Side-chain replacements in a nanobody designed against a DUF3562 protein

The starting design was a 126-residue nanobody, modelled with all three CDR loops against a DUF3562 domain-containing protein from Microbacteriaceae. All structures came from a prediction model, and each effect was obtained by comparing computed interfaces, not by measurement. Residues are numbered sequentially along each chain, not by an antibody scheme.

Target sequence: MTTEFDQEEVVRQVTDRLREKDPSASPAEVERIVKEEVTELSTKPVTDYVSVLSERAAKKRLKADSK

Starting nanobody: EVQLVESGGGLVQPGGSLRLSCAASGFTFSNYNMYWVRQAPGKGLEWVATIILDGSKKYYVDSVKGRFTISRDNAKKSLYLQMNSLRAEDTAVYYCARLKFIEDEGGVRASDFDYRGQGTLVTVSS

Predicted structure:
């Protein structure tokens, strides 16, 4: 069975994973950052895993803001 | 229900111009990157242009750069393609699309275009 997602669902999935890993992060900030990263990664016809790369990039940005 | 309805195609001479429109409904348009794709007679689907969700970045296949301009109006839930200096090779059915994503063992990745309308035929001929 193949699970298909649209862009909004990808943003929600990555946002939820990051909030589970860091409950103290602002929900709105997490979503904003994830939305930006997913948007940029989906502009090109690439095979890269958008969920993994957007999560890494968002996590890095969230960590920088908390210091 | 997600709907995408294309319009604005027609018959035009080489060097002419057309403006395509796409009316979107059934989803939060401003949360999605949007795409124009085309299919020439007897050929596969070709990506033409991308515009990100807020309209601030645009991307084109090399063969249309400088001639085509993608744009969007999020308040009107509409996507546009301004086509100038049209050539015979631009003859195709044009579709507006979203991107589909698929999950596999490595995670979620883009899979193919989600186009749902009948498209709009552009014919460039003498």
């Amino acid at each position: 069975m193949t699970t298909e997602f649209d862009q909004e669902e990808v943003v929600r999935q990555v946002t939820d994973r990051l909030r589970e890993k860091d409950p103290s992060a602002s929900p709105a900030e997490v979503e904003r950052i994830v939305k930006e990263e997913v948007t940029e990664l989906s502009t090109k016809p690439v095979t890269d895993y958008v969920s993994v790369l957007s999560e890494r990039a968002a996590k890095k940005r969230l960590k920088a803001d908390s210091k | 229900e997600v709907q995408l309805v294309e319009s604005g195609g027609g018959l035009v001479q080489p060097g002419g111009s057309l403006r395509l429109s796409c009316a979107a409904s059934g989803f939060t348009f401003s949360n999605y990157n949007m795409y124009w794709v085309r299919q020439a007679p007897g050929k596969g689907l070709e990506w033409v242009a991308t515009i990100i969700l807020d309209g601030s970045k645009k991307y084109y296949v090399d063969s249309v750069k400088g001639r085509f301009t993608i744009s969007r109006d999020n308040a009107k839930k509409s996507l546009y393609l301004q086509m100038n200096s049209l050539r015979a090779e631009d003859t195709a059915v044009y579709y507006c699309a979203r991107l589909k994503f698929i999950e596999d063992e490595g995670g979620v990745r883009a899979s193919d275009f989600d186009y749902r309308g009948q498209g709009t035929l552009v014919t460039v001929s003498s």

CDR1 formed hydrogen bonds with target residues D6, Q7 and E8 and with the helix bearing K35, T39 and S42. CDR2 lay along that same helix. CDR3 paired its backbone with the target's N-terminal strand at T3 and F5, and again with V50 and S51. Each step was built on, and compared with, the best design so far, here called the template. All replacements were in the nanobody.

The first step, Y35->S in CDR1, sharply decreased predicted affinity. The tyrosine had formed a hydrogen bond with the backbone of target S42, and the variant could not be placed reliably. Serine also carries a hydroxyl, but was probably too short to span the same distance.

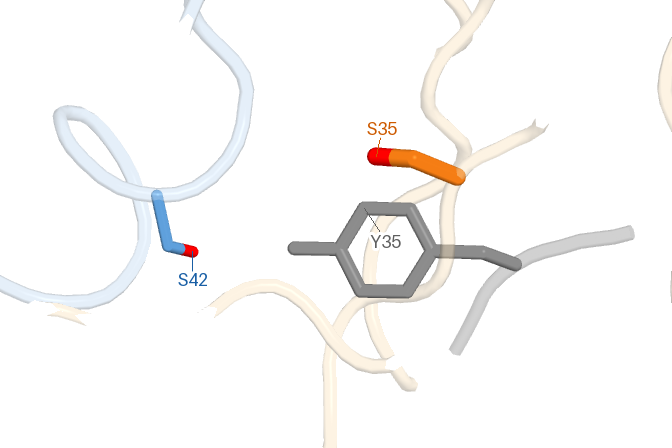
Y35->S near target S42, with the old side chain in gray, the new one in orange and the target in blue. The close-ups each come from a single predicted structure, whose polar contacts are dashed; the description keeps to bonds found in a majority of the models.

With D104->E in CDR3, predicted binding was essentially unchanged. The aspartate had rested against target Y49 and hydrogen-bonded to it, whereas the longer glutamate only grazed it, which suggested that this contact contributed little. The template kept D104.

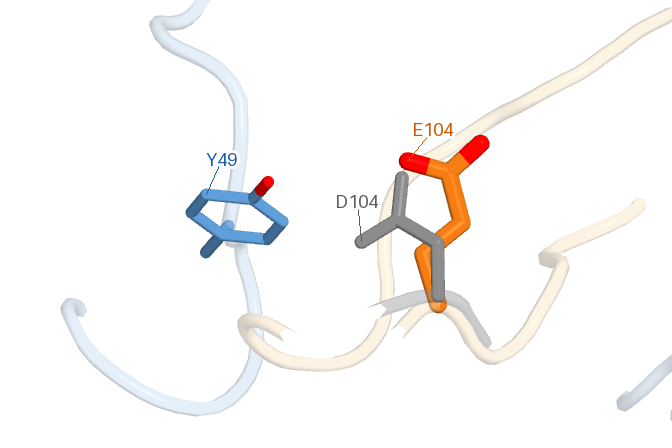
D104->E beside target Y49.

The paired CDR3 replacements R98->H and F101->H gave a far poorer predicted binder. R98 had formed a salt bridge with target D6, while F101 had lain against target F5, D6, Q7, V10 and S42. No dependable binding mode emerged. Histidine, mostly uncharged and more polar than phenylalanine, may have suited neither role, but the two effects could not be separated.

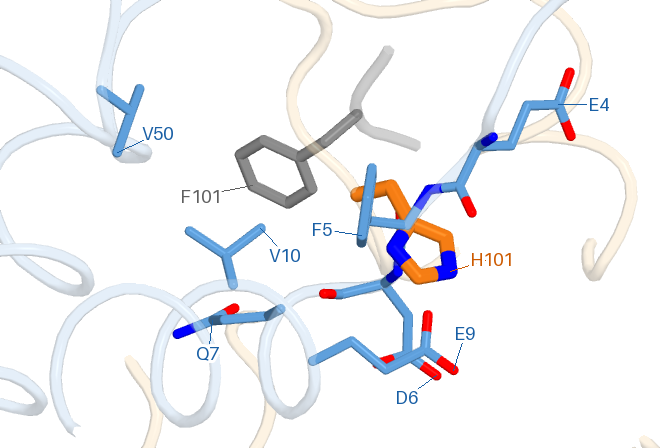
F101H, one of the two replacements, overlaid on the template's pose among target F5, D6, Q7, V10 and V50.

When N33->D was made in CDR1, the modelled interface deteriorated severely. The asparagine had hydrogen-bonded to target Q7, S42 and the backbone of T39, and the variant's position was uncertain. Aspartate has nearly the same shape, but its charged side chain cannot donate a hydrogen bond, a likely handicap opposite a backbone carbonyl.

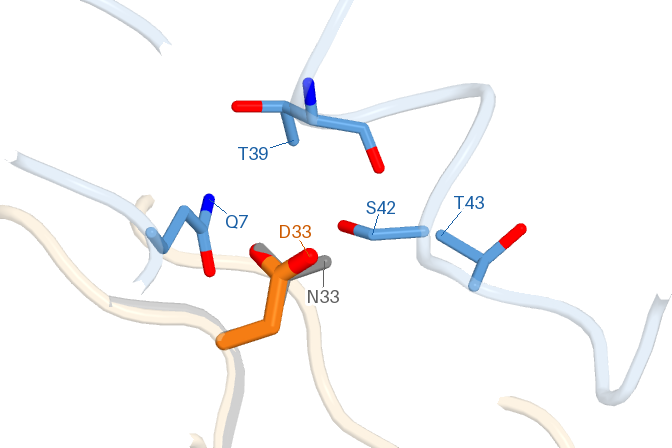
N33->D overlaid on the template's pose, with target Q7, T39, S42 and T43.

Combining Y59->R in CDR2 with G106->M in CDR3 was expected neither to help nor to hurt. The arginine preserved the tyrosine's contact with target T43 and also reached K44, and the methionine settled against target Y49, which the glycine had scarcely met. The added contacts brought no evident net benefit, and neither replacement was retained.

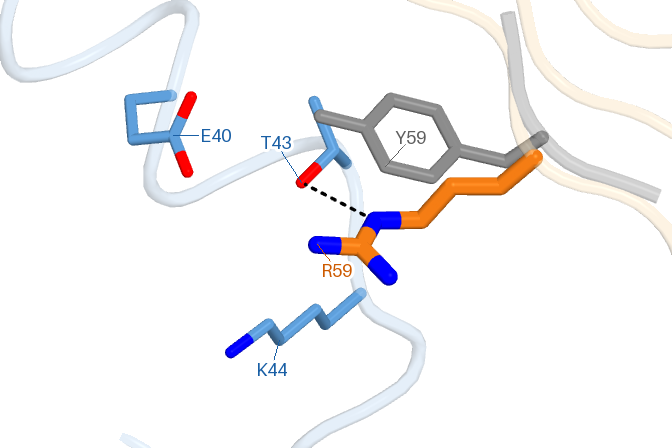
Y59->R with target E40, T43 and K44.

Predicted binding was greatly reduced by F101->V alone. The phenylalanine had paired its backbone with target F5 and set its ring among the neighbouring residues, including Q7 and V10; with valine, the model found no convincing arrangement. Since valine is also hydrophobic, the size and flat shape of the ring seemed to matter, consistent with the earlier histidine variant.

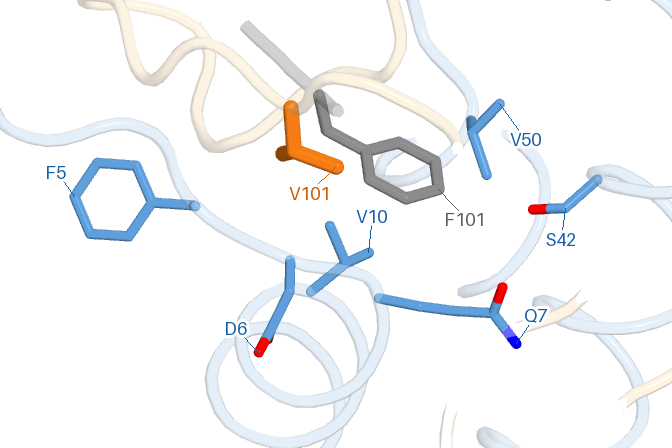
F101->V among target F5, D6, Q7, V10, S42 and V50.

Next came A110->R in CDR3, and predicted affinity increased. The alanine had made no lasting contact, whereas the arginine lay against target K44 and V46 and hydrogen-bonded to the backbone of S42 and K44. Carbonyls at the end of a helix are natural partners for arginine, although simply reaching this surface may have been the main gain. Nanobody K57 lost its packing against target E40. This variant became the template.

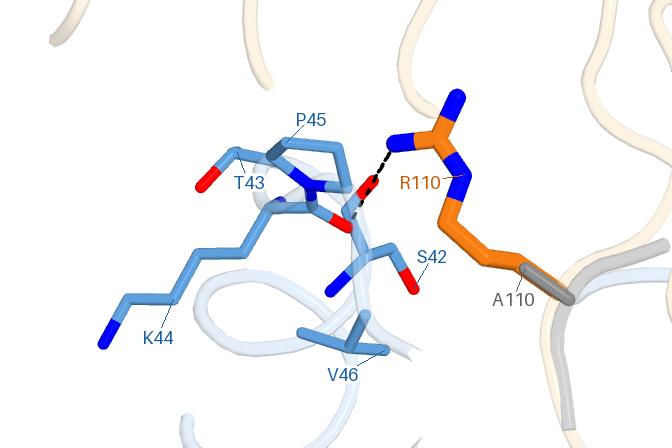
A110->R beside the target segment from S42 to V46.

Introducing L99->D and R110->P into CDR3 was expected to hurt badly. L99 had rested on target S42, close to the arginine's backbone hydrogen bonds, and the variant had no well-defined placement. Aspartate may have brought a charge into a snug site, while proline donates no hydrogen bonds and constrains the loop. Either could have been responsible.

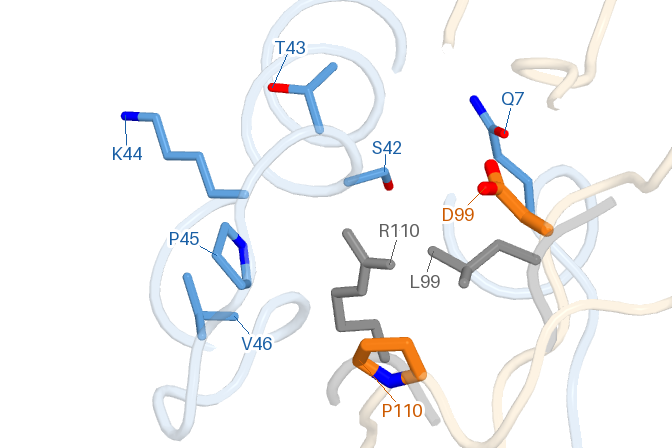
L99->D and R110->P overlaid on the template's pose, with target Q7 and S42 to V46.

Y32->T in CDR1, together with L53->Y in CDR2, caused a large decrease in predicted affinity. Y32 had covered target D6, Q7 and E8, hydrogen-bonding to both acids, and L53 had lain against target K35 and T39. The complex could no longer be modelled with confidence. Threonine may have fallen short of the acids, or the new ring may have crowded the helix.

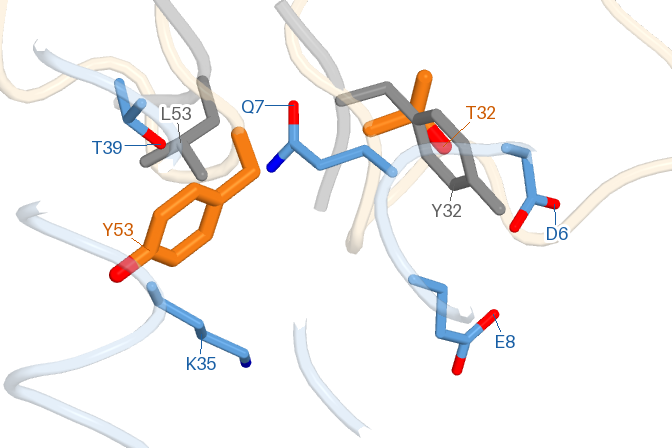
Y32->T and L53->Y with target D6, Q7, E8, K35 and T39.

R110->W left predicted binding about where it was. The tryptophan gave up the hydrogen bonds to the backbone of target S42 and K44 and lay on P45 and V46, while nanobody F101 gained contact with target V50. A large side chain could apparently serve here through either polar or nonpolar contacts. The template retained arginine.

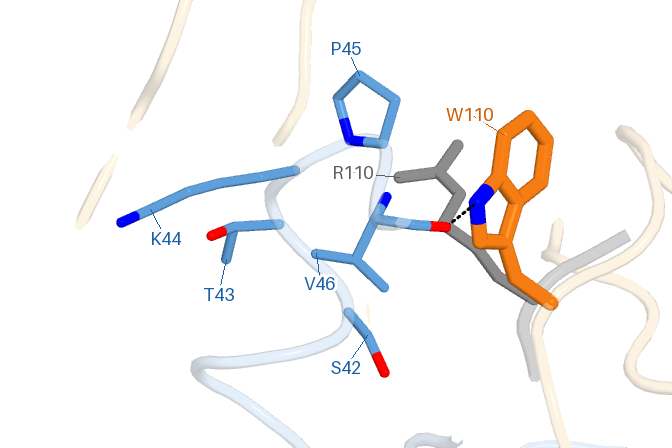
R110->W beside target S42, T43, K44, P45 and V46.

N33->D, now made on the template carrying R110, again produced a far poorer predicted binder. Here the asparagine had bonded to target Q7 and the backbone of T39, and the variant once more lacked a credible placement. The contacts at position 110 apparently could not compensate for losing the amide.

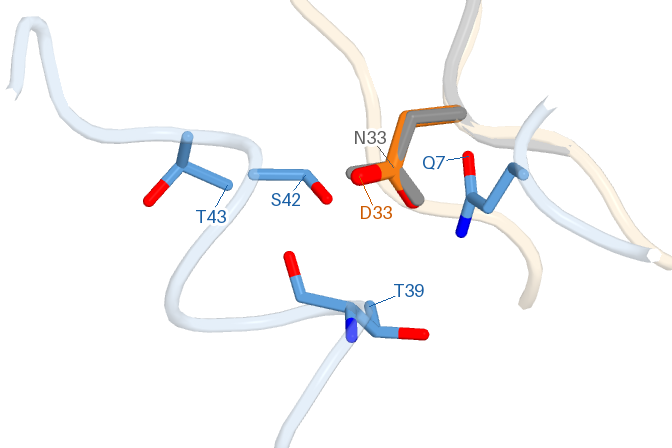
N33->D overlaid on the pose of the R110 template, near target Q7, T39, S42 and T43.

The CDR3 replacement I102->V made no appreciable difference to predicted affinity. Both side chains touched target T2, so the extra carbon of isoleucine seemed dispensable, and both are beta-branched residues suited to an extended backbone. I102 stayed in place.

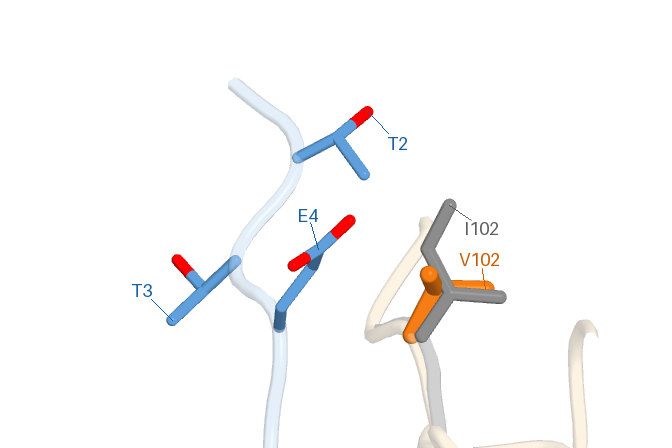
I102->V alongside target T2, T3 and E4.

After Y32->N in CDR1, the modelled interface improved. The asparagine kept the tyrosine's hydrogen bond and packing with target D6 and added a bond to the backbone of Q7. It no longer reached target E8, which nanobody T28 now engaged, and R110 lost its packing against target K44. The compact amide may have let CDR1 fit this polar patch more closely. N32 joined R110 in the template.

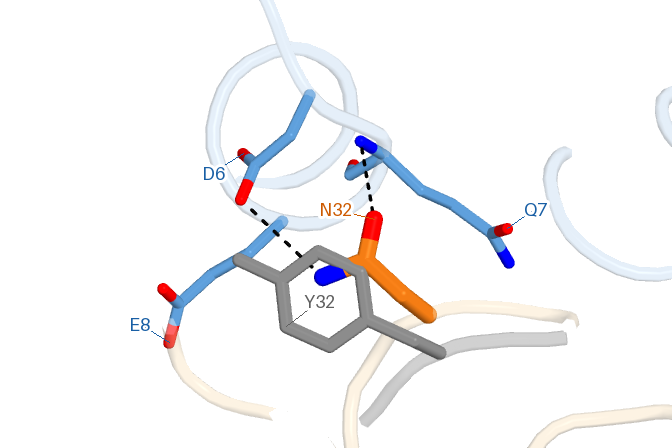
Y32->N facing target D6, Q7 and E8.

Predicted affinity fell steeply with L53->D in CDR2 and R98->S in CDR3. The leucine had contacted target K35 and T39, the arginine had formed the salt bridge to target D6, and no trustworthy complex was obtained without them. Loss of the nonpolar contact, the charge pair or both could have accounted for the result.

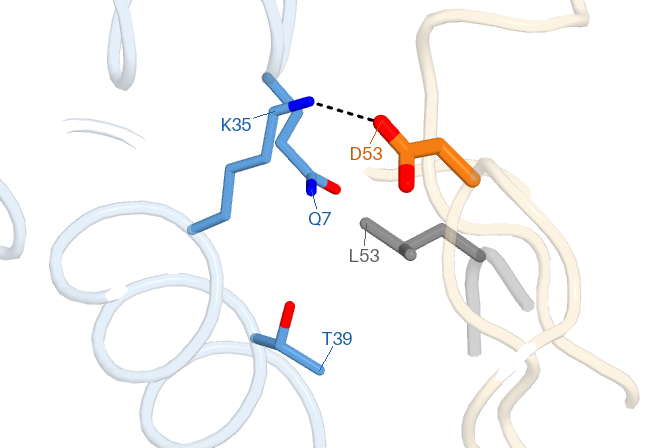
L53->D near target Q7, K35 and T39.

The step pairing K58->T in CDR2 with R110->N in CDR3 strongly reduced predicted binding. Position 58 had no persistent contact before or after. N110 exchanged the arginine's bonds to the backbone of target S42 and K44 for packing and a backbone bond at V46, and nanobody N32, N33 and T50 gained contacts with target Q7, S42 and T43, respectively. These contacts did not readily explain so large a loss. A smaller residue at 110 may have contributed, but an indirect effect of T58 could not be excluded.

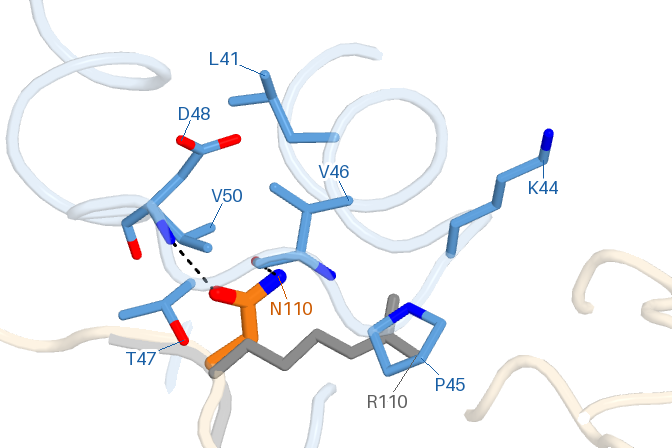
R110->N with target residues including K44, P45, V46 and D48.

On its own, L53->W made the modelled interface deteriorate markedly. Leucine had fitted against target K35 and T39, whereas the tryptophan variant could not be positioned with any certainty. This face of the helix probably left too little room for a bulky ring, a reading compatible with the earlier tyrosine variant.

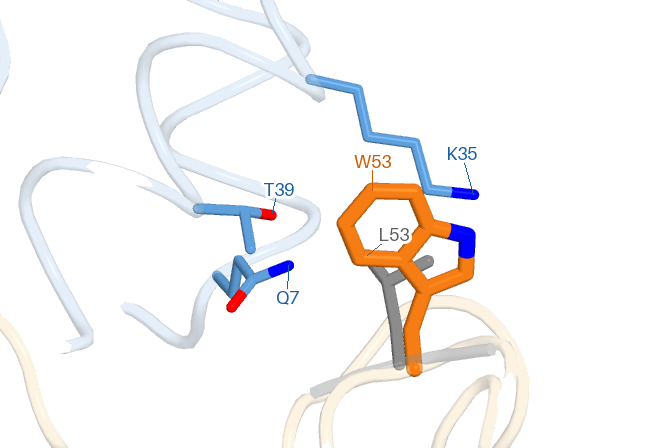
L53->W beside target Q7, K35 and T39.

Two CDR3 replacements, E103->K and V108->I, yielded a better predicted binder. In the template, E103 had only leaned on target F5. The lysine did so too, while hydrogen-bonding to target Q13 and restoring the backbone pairing with T3 seen in the starting design. The isoleucine kept valine's packing against target F5, V10 and S51 and its backbone bonds with V50 and S51, and extended to Q13. A positive charge may have suited the target's acidic N-terminal region, and the larger aliphatic group may have filled space, but neither was tested alone. Both entered the template.

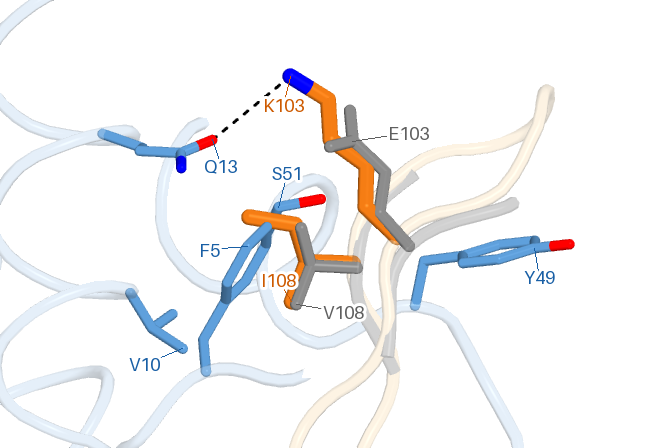
E103->K and V108->I with target F5, V10, Q13, Y49 and S51.

N33->Q in CDR1, combined with D104->Y in CDR3, was expected to hurt greatly. N33 had bonded to target Q7 and the backbone of T39, and D104 to target Y49; the variant had no reliable orientation. Given the earlier sensitivity of position 33, an overlong amide was the likelier cause, although the bulky tyrosine could also have interfered.

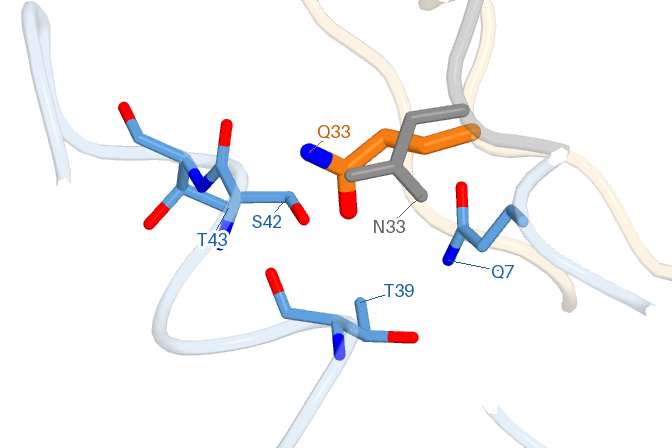
N33->Q near target Q7, T39, S42 and T43.

The best design overall carried Y32->N, E103->K, V108->I and A110->R. It was a far better predicted binder than the starting nanobody, although its interface was modelled with only moderate confidence.

Final nanobody: EVQLVESGGGLVQPGGSLRLSCAASGFTFSNNNMYWVRQAPGKGLEWVATIILDGSKKYYVDSVKGRFTISRDNAKKSLYLQMNSLRAEDTAVYYCARLKFIKDEGGIRRSDFDYRGQGTLVTVSS

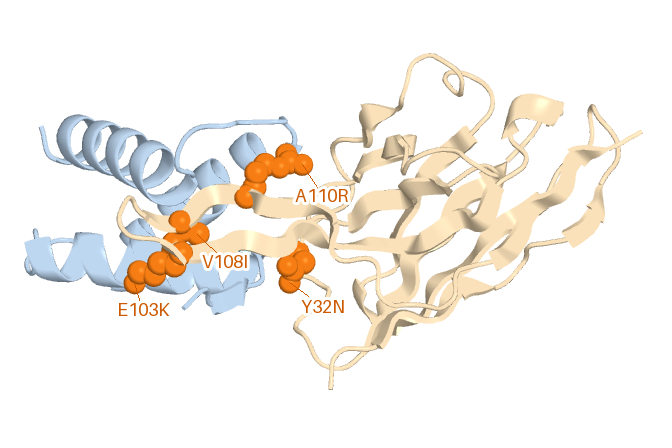
The whole final complex, with the target in pale blue, the nanobody in pale orange and the side chains that differ from the start as orange spheres.

Taken together, the predictions favored a binder whose CDR3 paired with the target backbone at T3, F5, V50 and S51 and covered target F5 and V10 with a phenylalanine at 101 and a branched aliphatic residue at 108, best as isoleucine accompanied by lysine at 103. They also favored a large residue at 110, arginine or tryptophan, reaching the target loop from K44 to V46. In CDR1 the preference was for closely fitted hydrogen bonds: asparagines at 32 and 33 for target D6, Q7 and T39, and tyrosine at 35 for the backbone of target S42. Leucine at 53 was best retained, as was the arginine at 98 opposite target D6, although that arginine was only ever replaced alongside another residue.

Binder positions 59, 102, 104 and 106 each tolerated a replacement without predicted gain. The predictions argued most clearly against small side chains at 35 and 101, an acid at 33 and a bulky ring at 53. Less certainly, because the evidence came from paired replacements, they also disfavored glutamine at 33, acids at 53 and 99, and proline or asparagine at 110.